# Substitutions in a nanobody against *Parashewanella* avidin

The target was avidin from *Parashewanella*, and the sequence used may be one domain of it. Residues are numbered sequentially along each chain as shown.

Target: MKRLFHIAIFALSFTSLNTFCQSNFGARRLIGTWKNERGSTLTITQTENDDFIGTFITAVADTKSCIGYPIPFKGSSNGNALAISMSLKDCGSPTTIAMVGNVSKDNKTLDTIYLVQNKGLDSWKARITGHDLYFNVN

Starting nanobody: QVQLQESGGGLVQAGGSLRLSCVASGRLSSDWFMVWFRQAPGKERKFVAAIKGSTTSYAESVKGRFTISRDNAKNTVHLQMNSLKPEDTAVYYCHSFSVRTGDKYWGKGTQVTVSS

Predicted structure:
């Protein structure tokens, strides 16, 4: 087989492939849609190592133009622990959201605590904390 | 580079219909969101509808009246607007983004005016 040329390409692909393979085994079980009881969804679409990306669609928002808008997020995982960050700028909200969460061993629940922070000088009163439980709908 | 071009805006009576189109020049894969926003005079730009693949989402104010769709053969997105109201008067913008790359593009907008 074509080993010499594939070794050079394979070394670069091997580094990327090893990283990609570990991410797919590590965070890969997170891929899919997670829904809370209010109807909001986190959809994780792609992983790289312990990192992942997806979209959040909220069923509730103070900025009504954000309801239904697919808000992009980035996240990181460490085993069953994860963190997610997102900005609602593109749907017209002054808000950022950070979440930390814990995925159950059976991969059926994601238990989160979130922080909401609005942009603006000294706007700490817009900082809201809460708790959301998501269920894997796959 | 991707450029987005809207068309199909115009003047229409309340209760009427319009169909907007957005053509993307350049390559957009199926994993990109295509989005409509609108901006009324003196107001913030607001979300209207989004599509990625076959999945759609709508703002509450347009649900049941507007339909977003994507042309399978072309990088074209449509917004069918039925039962138009004067409150739908705005410049309508096409927007596209990739969660994977972070790239974002905006069109120049098309005016929709709904007379009573």

Both the structures of the complexes and the verdicts on binding were computed from predicted models and their interfaces; nothing was measured.

## F33Y/R100L

Applied to the starting design, which was the first current lead, F33Y/R100L was predicted to favor binding, by a plain margin. Position 33 lies in CDR1, where Phe33 had packed on Thr55, in a strand of the target, and Pro70, in one of its loops. Tyr33 kept both contacts and added a hydrogen bond to Thr55. In CDR3, Arg100 had packed on the target's Gln46, whereas Leu100 packed on its Ile53. The binder's Val35 also gained packing on the target's Tyr69, and Phe37 on its Cys91. Tyrosine probably suited this spot because it pairs an aromatic ring with a polar hydroxyl, but the two substitutions were made together and their shares could not be separated. Both were carried forward.

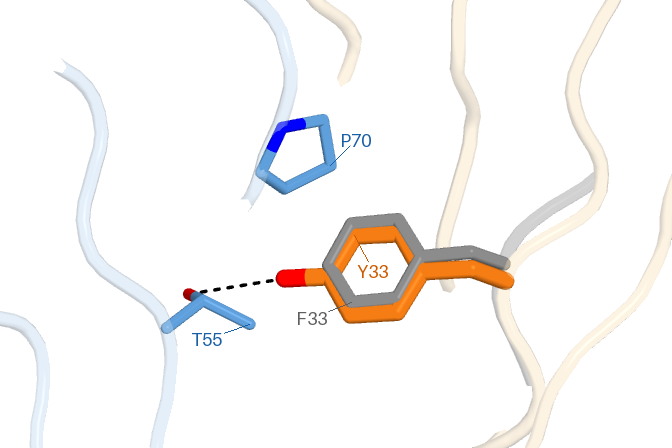
Close-up of F33Y, with the old side chain in gray, the new one in orange and the target's Thr55 and Pro70 in blue. Throughout, dashed lines are the polar contacts of just the one model drawn; the discussion ignores those that don't recur across predictions.

## V99W/K104H

Binding to the target under V99W/K104H was predicted to be severely impaired relative to the current lead. Both positions are in CDR3. Val99 had packed on the target's Ile53, Gly54 and Pro72, while Lys104 had packed on Asp90, in a loop of the target, and formed a salt bridge with it. Neither Trp99 nor His104 could be placed with confidence, so their contacts are unknown. Histidine is often uncharged at neutral pH and would be a less dependable partner for an aspartate than lysine, which may have contributed. The mutant did not show which substitution did the harm, and the lead stayed as it was.

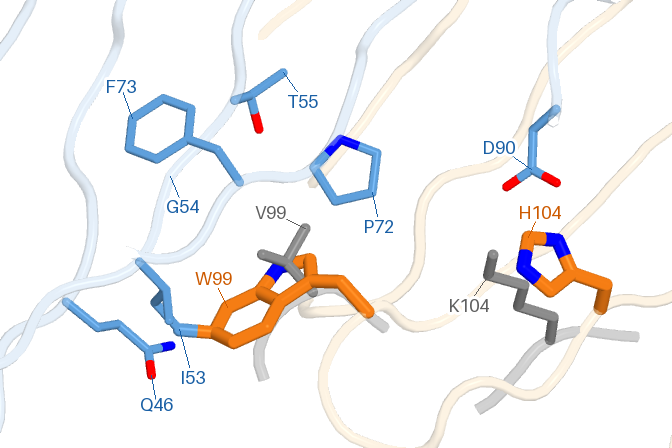
Close-up of V99W/K104H, with the target's Gln46, Ile53, Gly54, Thr55, Pro72, Phe73 and Asp90.

## V99L

Predicted affinity for the target after V99L was plainly improved. Leu99 kept the contacts of Val99 with the target's Ile53, Gly54 and Pro72 and extended them to Thr55. Elsewhere, the side chain of the binder's Arg45 gained a hydrogen bond to the backbone of the target's Asp90, and Trp106 packed on the same residue. Leu100 gave up its packing on Ile53. The likely reason for the gain is size: leucine is one carbon larger than valine and equally nonpolar, so it could cover more of this surface. V99L joined the current lead.

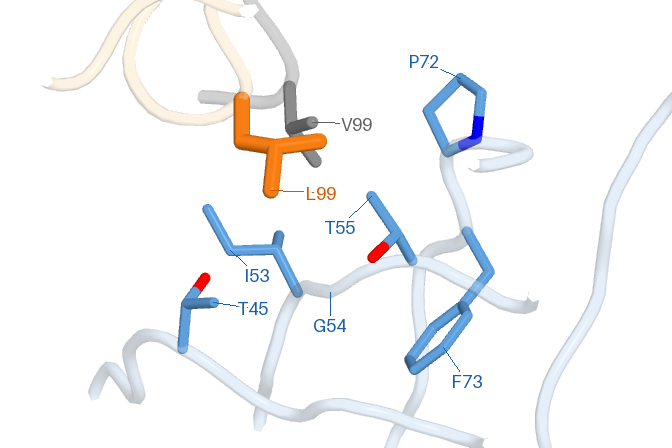
Close-up of V99L, with the target's Thr45, Ile53, Gly54, Thr55, Pro72 and Phe73.

## Y58A/K104G

The predicted interface of the Y58A/K104G mutant was likely far worse than that of the current lead. Tyr58, in CDR2, had made only slight contact with the target's Ile67 and Gly68, and Ala58 made none that lasted. Lys104 had held its salt bridge with the target's Asp90; Gly104 has no side chain and made no steady contact. Loss of that charge pair is the more obvious explanation, although Y58A was not tested alone and may have added to the damage. Neither substitution was kept.

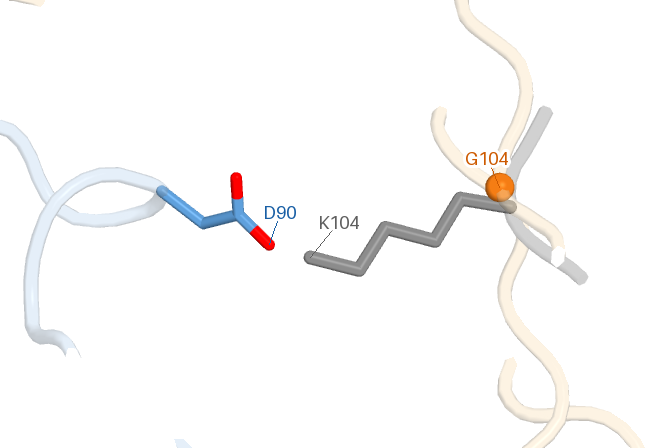
Close-up of K104G, with the target's Asp90.

## S57N/Y58I

Introduced into the binder, S57N/Y58I gave a predicted affinity that was about the same as that of the current lead. Both positions are in CDR2. The side chain of Ser57 had formed a hydrogen bond to the backbone of the target's Gly68. Asn57 lost it and made only light contact with the target's Ile57, Gly68 and Pro70. Ile58 gave up the slight contacts of Tyr58. The model therefore seemed to tolerate losing the serine's hydrogen bond, at least in this pairing, perhaps because asparagine is also small, polar and uncharged. With no clear gain, the lead was left unchanged.

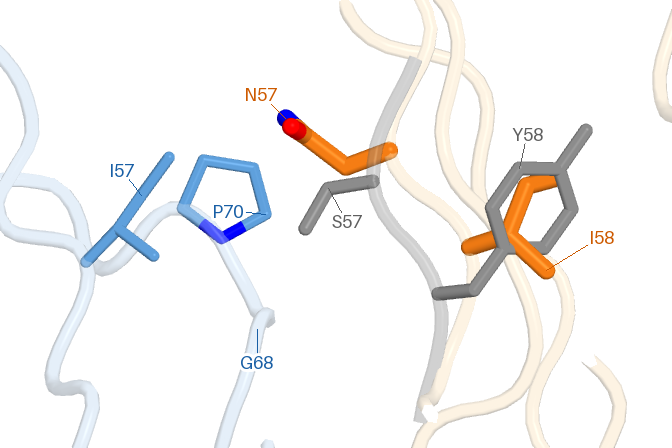
Close-up of S57N/Y58I, with the target's Ile57, Gly68 and Pro70.

## Y33E

Applied to the current lead, Y33E was predicted to disfavor binding strongly. Tyr33 had packed on the target's Thr55 and Pro70, and Glu33 could not be placed with confidence. The substitution replaced an aromatic ring with a negative charge, which probably suits a proline-lined contact poorly. Tyr33 was retained.

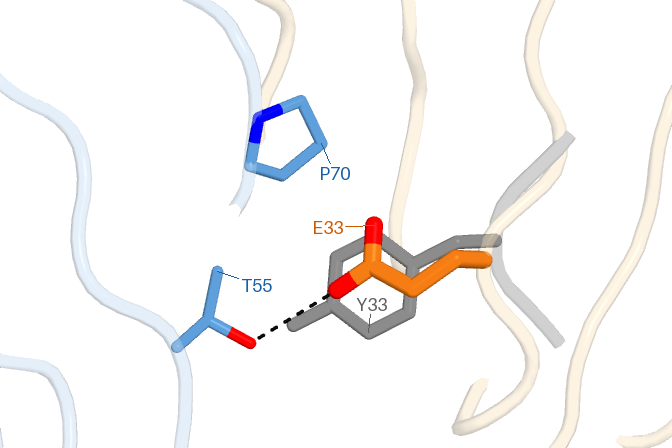
Close-up of Y33E, with the target's Thr55 and Pro70.

## S57R

Binding to the target under S57R was predicted to be severely impaired. Arg57 lost the side-chain hydrogen bond of Ser57 to the backbone of the target's Gly68 and packed on the target's Ile57 instead. The S57N/Y58I mutant had lost the same bond at no clear cost, so its absence alone is unlikely to account for this result. The length and positive charge of arginine, placed against a nonpolar isoleucine, are the likelier cause. Ser57 stayed in the lead.

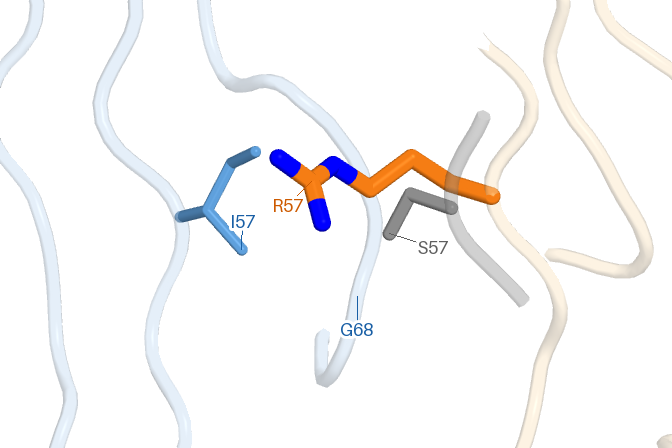
Close-up of S57R, with the target's Ile57 and Gly68.

## F97K/L100D

Predicted affinity for the target after F97K/L100D was greatly reduced. In CDR3 of the current lead, Phe97 packed on the target's Tyr69 and Pro72, and Leu100 packed on Gln46. Neither Lys97 nor Asp100 had a reliable position in the model. Two nonpolar side chains had been exchanged for charged ones, which would be expected to weaken packing on such a surface, but the mutant did not reveal which exchange mattered more. Both were dropped.

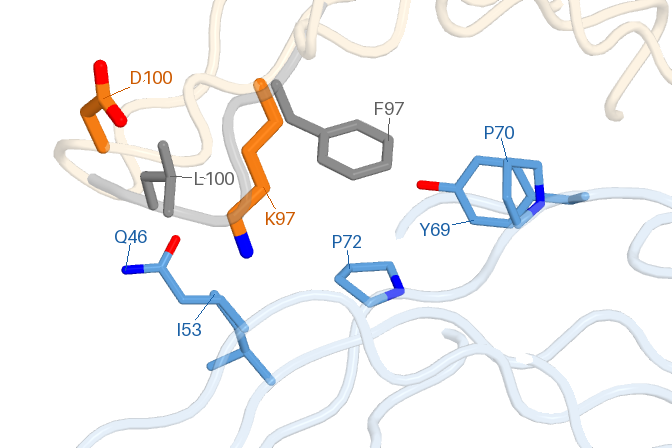
Close-up of F97K/L100D, the mutant laid onto the pose of the earlier design, with the target's Gln46, Ile53, Tyr69, Pro70 and Pro72.

## V35M

The predicted interface of the V35M mutant was likely far worse than that of the current lead. Val35, in CDR1, had packed on the target's Tyr69. Met35 kept that contact and added Pro70, and Ser57 gained packing on Gly68. Against this, the binder's Phe37 lost its packing on the target's Asp90 and Cys91, and Arg45 lost its hydrogen bond to the backbone of Asp90. The longer methionine may have disturbed these neighbors, costing more than its own contact returned. Val35 was kept.

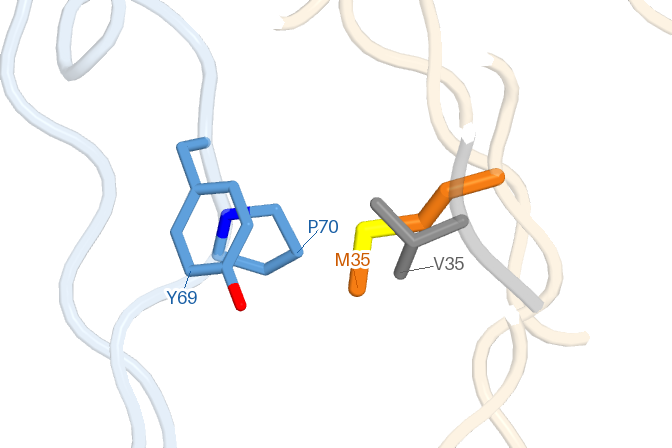
Close-up of V35M, with the target's Tyr69 and Pro70.

## A59V

Introduced into the binder, A59V gave a predicted affinity that was badly compromised. Ala59, in CDR2, had only grazed the target's Ile67, and Val59 did the same. The one recorded loss was elsewhere, where the binder's Trp106 no longer packed on the target's Asp90. These contacts do not adequately explain so large a decline. Ala59 remained in the lead.

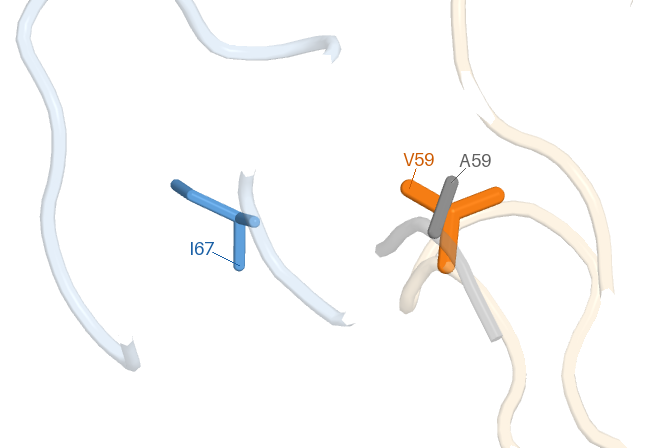
Close-up of A59V, with the target's Ile67.

## K52W/S54G

Applied to the current lead, K52W/S54G was predicted to favor binding, again by a plain margin. Both positions are in CDR2, and neither Lys52 nor Ser54 had made steady contact with the target. Trp52 now packed on the target's Ile57 and Pro70, while Gly54 still touched nothing consistently. A large aromatic side chain is well suited to packing on isoleucine and proline, so Trp52 probably contributed to the gain. Because S54G was not tested separately, its effect remains unknown. Both substitutions entered the current lead.

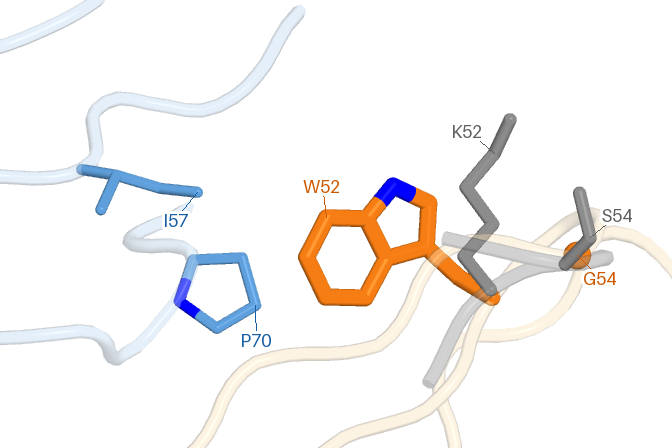
Close-up of K52W/S54G, with the target's Ile57 and Pro70.

## Y33F

Binding to the target under Y33F was predicted to be severely impaired. This mutant restored the original CDR1 residue within the improved lead. Phe33 packed on the target's Thr55 and Pro70, just as Tyr33 had, while the binder's Lys104 lost its packing on Asp90. The substitution itself removed only a hydroxyl group, which suggests that polarity at this position mattered. However, the lead's model showed no hydrogen bond from Tyr33, so the contacts explain the size of the loss only in part. Tyr33 was kept.

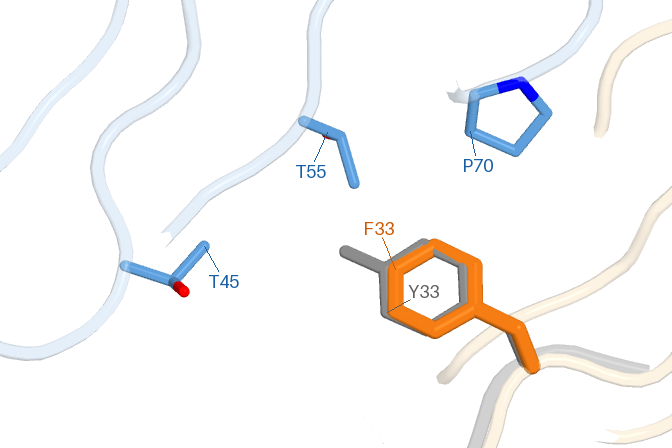
Close-up of Y33F, with the target's Thr45, Thr55 and Pro70.

## Y33W/L100V

Predicted affinity for the target after Y33W/L100V was greatly reduced. Trp33 still packed on the target's Thr55 and Pro70, but Val100 made only faint contact with Gln46 and Ile53, where Leu100 had packed on Gln46. Trp52 gained packing on the target's Thr45, and Phe97 on Pro70. The binder's Phe37 lost Asp90 and Cys91, and Phe47 lost a hydrogen bond between its backbone and that of Ser65. The extra bulk of tryptophan may have shifted the surrounding contacts, though the smaller Val100 could also have contributed. The lead was unchanged.

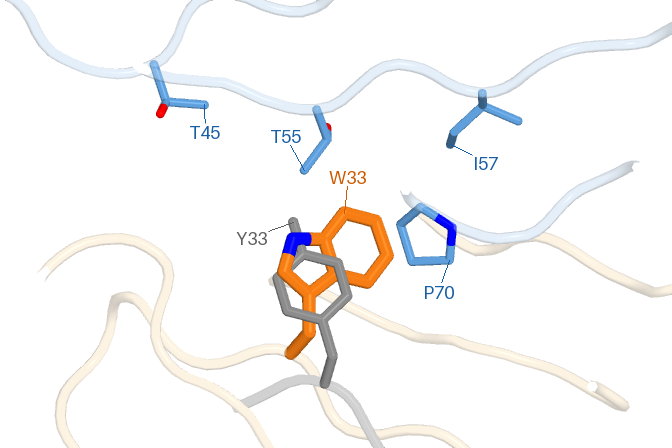
Close-up of Y33W, with the target's Thr45, Thr55, Ile57 and Pro70.

## L99R

The predicted interface of the L99R mutant was likely far worse than that of the current lead. Leu99 had packed on the target's Ile53, Gly54, Thr55 and Pro72. Arg99 packed only on Ile53 and Pro72, although its side chain formed hydrogen bonds to the backbones of Gly54 and Phe73. Tyr33 also gained a hydrogen bond to Thr55. Phe37, however, lost its packing on Asp90 and Cys91, and Phe47 its backbone pairing with Ser65. The new hydrogen bonds apparently did not repay the cost of placing a charge at a largely nonpolar contact. Leu99 was retained.

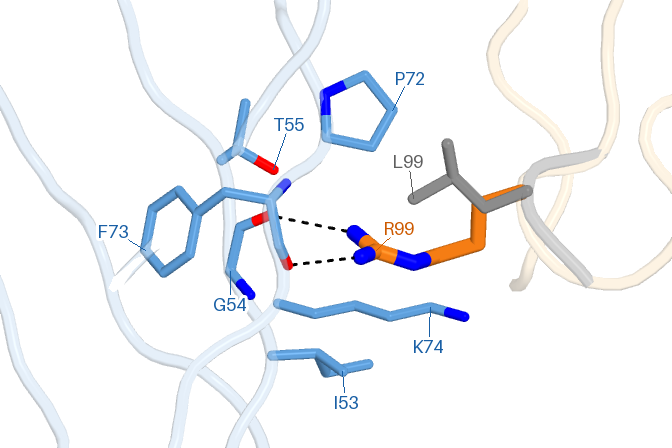
Close-up of L99R, the old binder laid onto the new pose, with the target's Ile53, Gly54, Thr55, Pro72, Phe73 and Lys74.

## L99N

Introduced into the binder, L99N gave a predicted affinity that was badly compromised. Asn99 packed on the target's Ile53 and Pro72, and its side chain formed a hydrogen bond to the backbone of Gly54, but the packing on Thr55 was gone. Asparagine is close to leucine in size yet polar, so the result points to a need for a nonpolar side chain here. The substitution was not adopted.

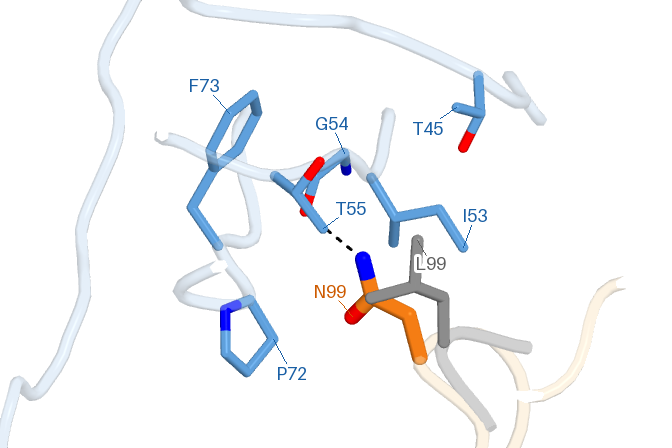
Close-up of L99N, with the target's Thr45, Ile53, Gly54, Thr55, Pro72 and Phe73.

## Y33M

Applied to the current lead, Y33M was predicted to disfavor binding strongly. Met33 had no dependable position in the model, so its contacts could not be compared with those of Tyr33 on the target's Thr55 and Pro70. Methionine is nonpolar but lacks both the aromatic ring and the hydroxyl, and either absence may have counted against it. Tyr33 stayed.

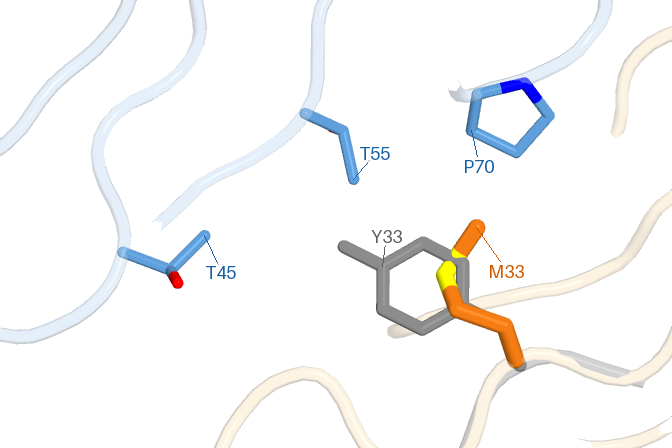
Close-up of Y33M, the mutant laid onto the pose of the earlier design, with the target's Thr45, Thr55 and Pro70.

## L99H

Binding to the target under L99H was predicted to be plainly impaired. His99 packed on the target's Ile53, Pro72, Phe73 and Lys74, and its side chain formed a hydrogen bond to the backbone of Phe73, but it gave up Gly54 and Thr55. Tyr33 gained a hydrogen bond to Thr55, and Trp52 packed on that residue too. In exchange, Val35 lost Tyr69, and Phe37 lost Asp90 and Cys91. Histidine's polar ring was probably a poorer match than leucine for this nonpolar contact. Leu99 was kept.

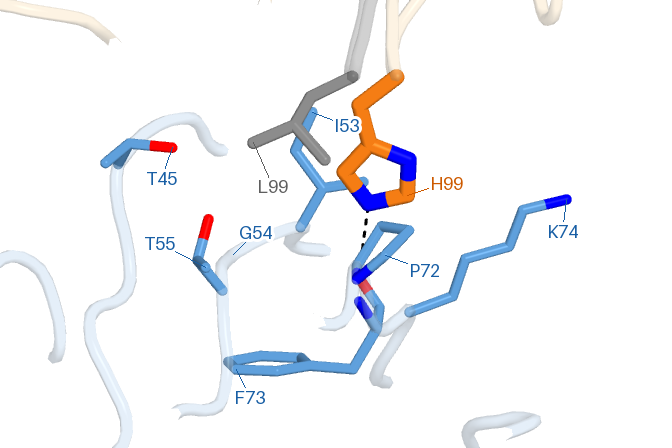
Close-up of L99H, with the target's Thr45, Ile53, Gly54, Thr55, Pro72, Phe73 and Lys74.

## Y33F/L99F

Predicted affinity for the target after Y33F/L99F was greatly reduced. Neither phenylalanine could be positioned with confidence, so the fate of the contacts made by Tyr33 and Leu99 is unknown. Y33F had already been predicted to be strongly harmful by itself, and loss of the hydroxyl may again have played a part. What L99F contributed cannot be told from this pairing. Neither substitution was accepted.

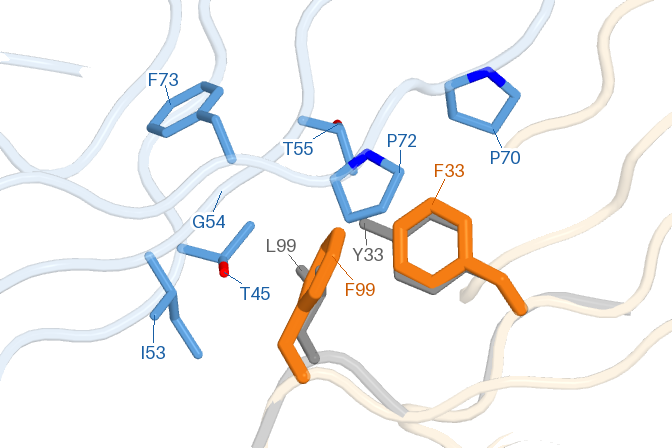
Close-up of Y33F/L99F, the mutant laid onto the pose of the earlier design, with the target's Thr45, Ile53, Gly54, Thr55, Pro70, Pro72 and Phe73.

## The final design

The best design overall was the lead established by K52W/S54G. It carried F33Y, K52W, S54G, V99L and R100L, and was predicted to bind far better than the starting nanobody.

Final nanobody: QVQLQESGGGLVQAGGSLRLSCVASGRLSSDWYMVWFRQAPGKERKFVAAIWGGTTSYAESVKGRFTISRDNAKNTVHLQMNSLKPEDTAVYYCHSFSLLTGDKYWGKGTQVTVSS

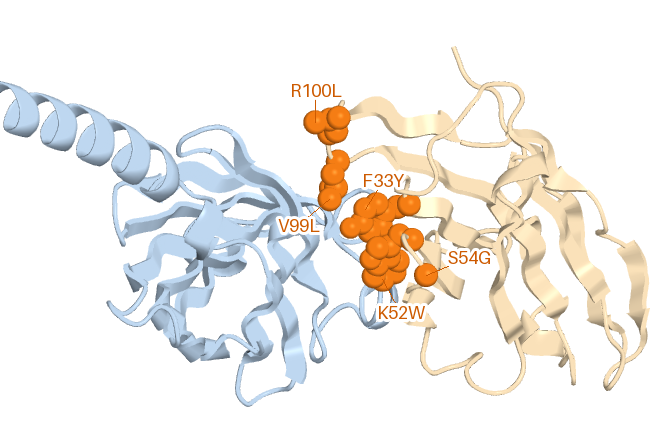
The whole final complex, with the target in pale blue, the binder in pale orange and the side chains that differ from the start as orange spheres.

## What this target wants from a binder

The predictions favored a largely nonpolar binder surface with a few well-placed polar groups. At position 33, facing the target's Thr55 and Pro70, they favored tyrosine. Phenylalanine, glutamate and methionine were each predicted to be much worse in its place, and tryptophan fared badly in a pairing. At position 99, against Ile53, Gly54, Thr55 and Pro72, they favored leucine over valine and over the polar or charged asparagine, histidine and arginine. Larger aromatic residues there also appeared in poor mutants, but only alongside other changes.

At position 52, tryptophan appeared useful against the target's Ile57 and Pro70, with the reservation that it arrived together with S54G. Lysine at position 104 is worth keeping opposite Asp90: both mutants that lacked it were predicted to be far worse, though each carried a second substitution. Phe97 and Leu100 likewise seem best left nonpolar, on evidence from combined changes only.

Near the edges of these contacts, the predictions favored restraint. Position 57 accepted serine, and asparagine in one pairing, but not arginine. Valine at 35 and alanine at 59 were preferred to the larger side chains tried, the latter for reasons the contacts leave unclear. The main things to avoid are charges placed against the nonpolar patches, and added bulk that may cost the binder's Phe37 its packing on the target's Asp90 and Cys91. A new hydrogen bond was no guarantee of improvement: at position 99, such bonds accompanied weaker predicted binding whenever leucine was lost.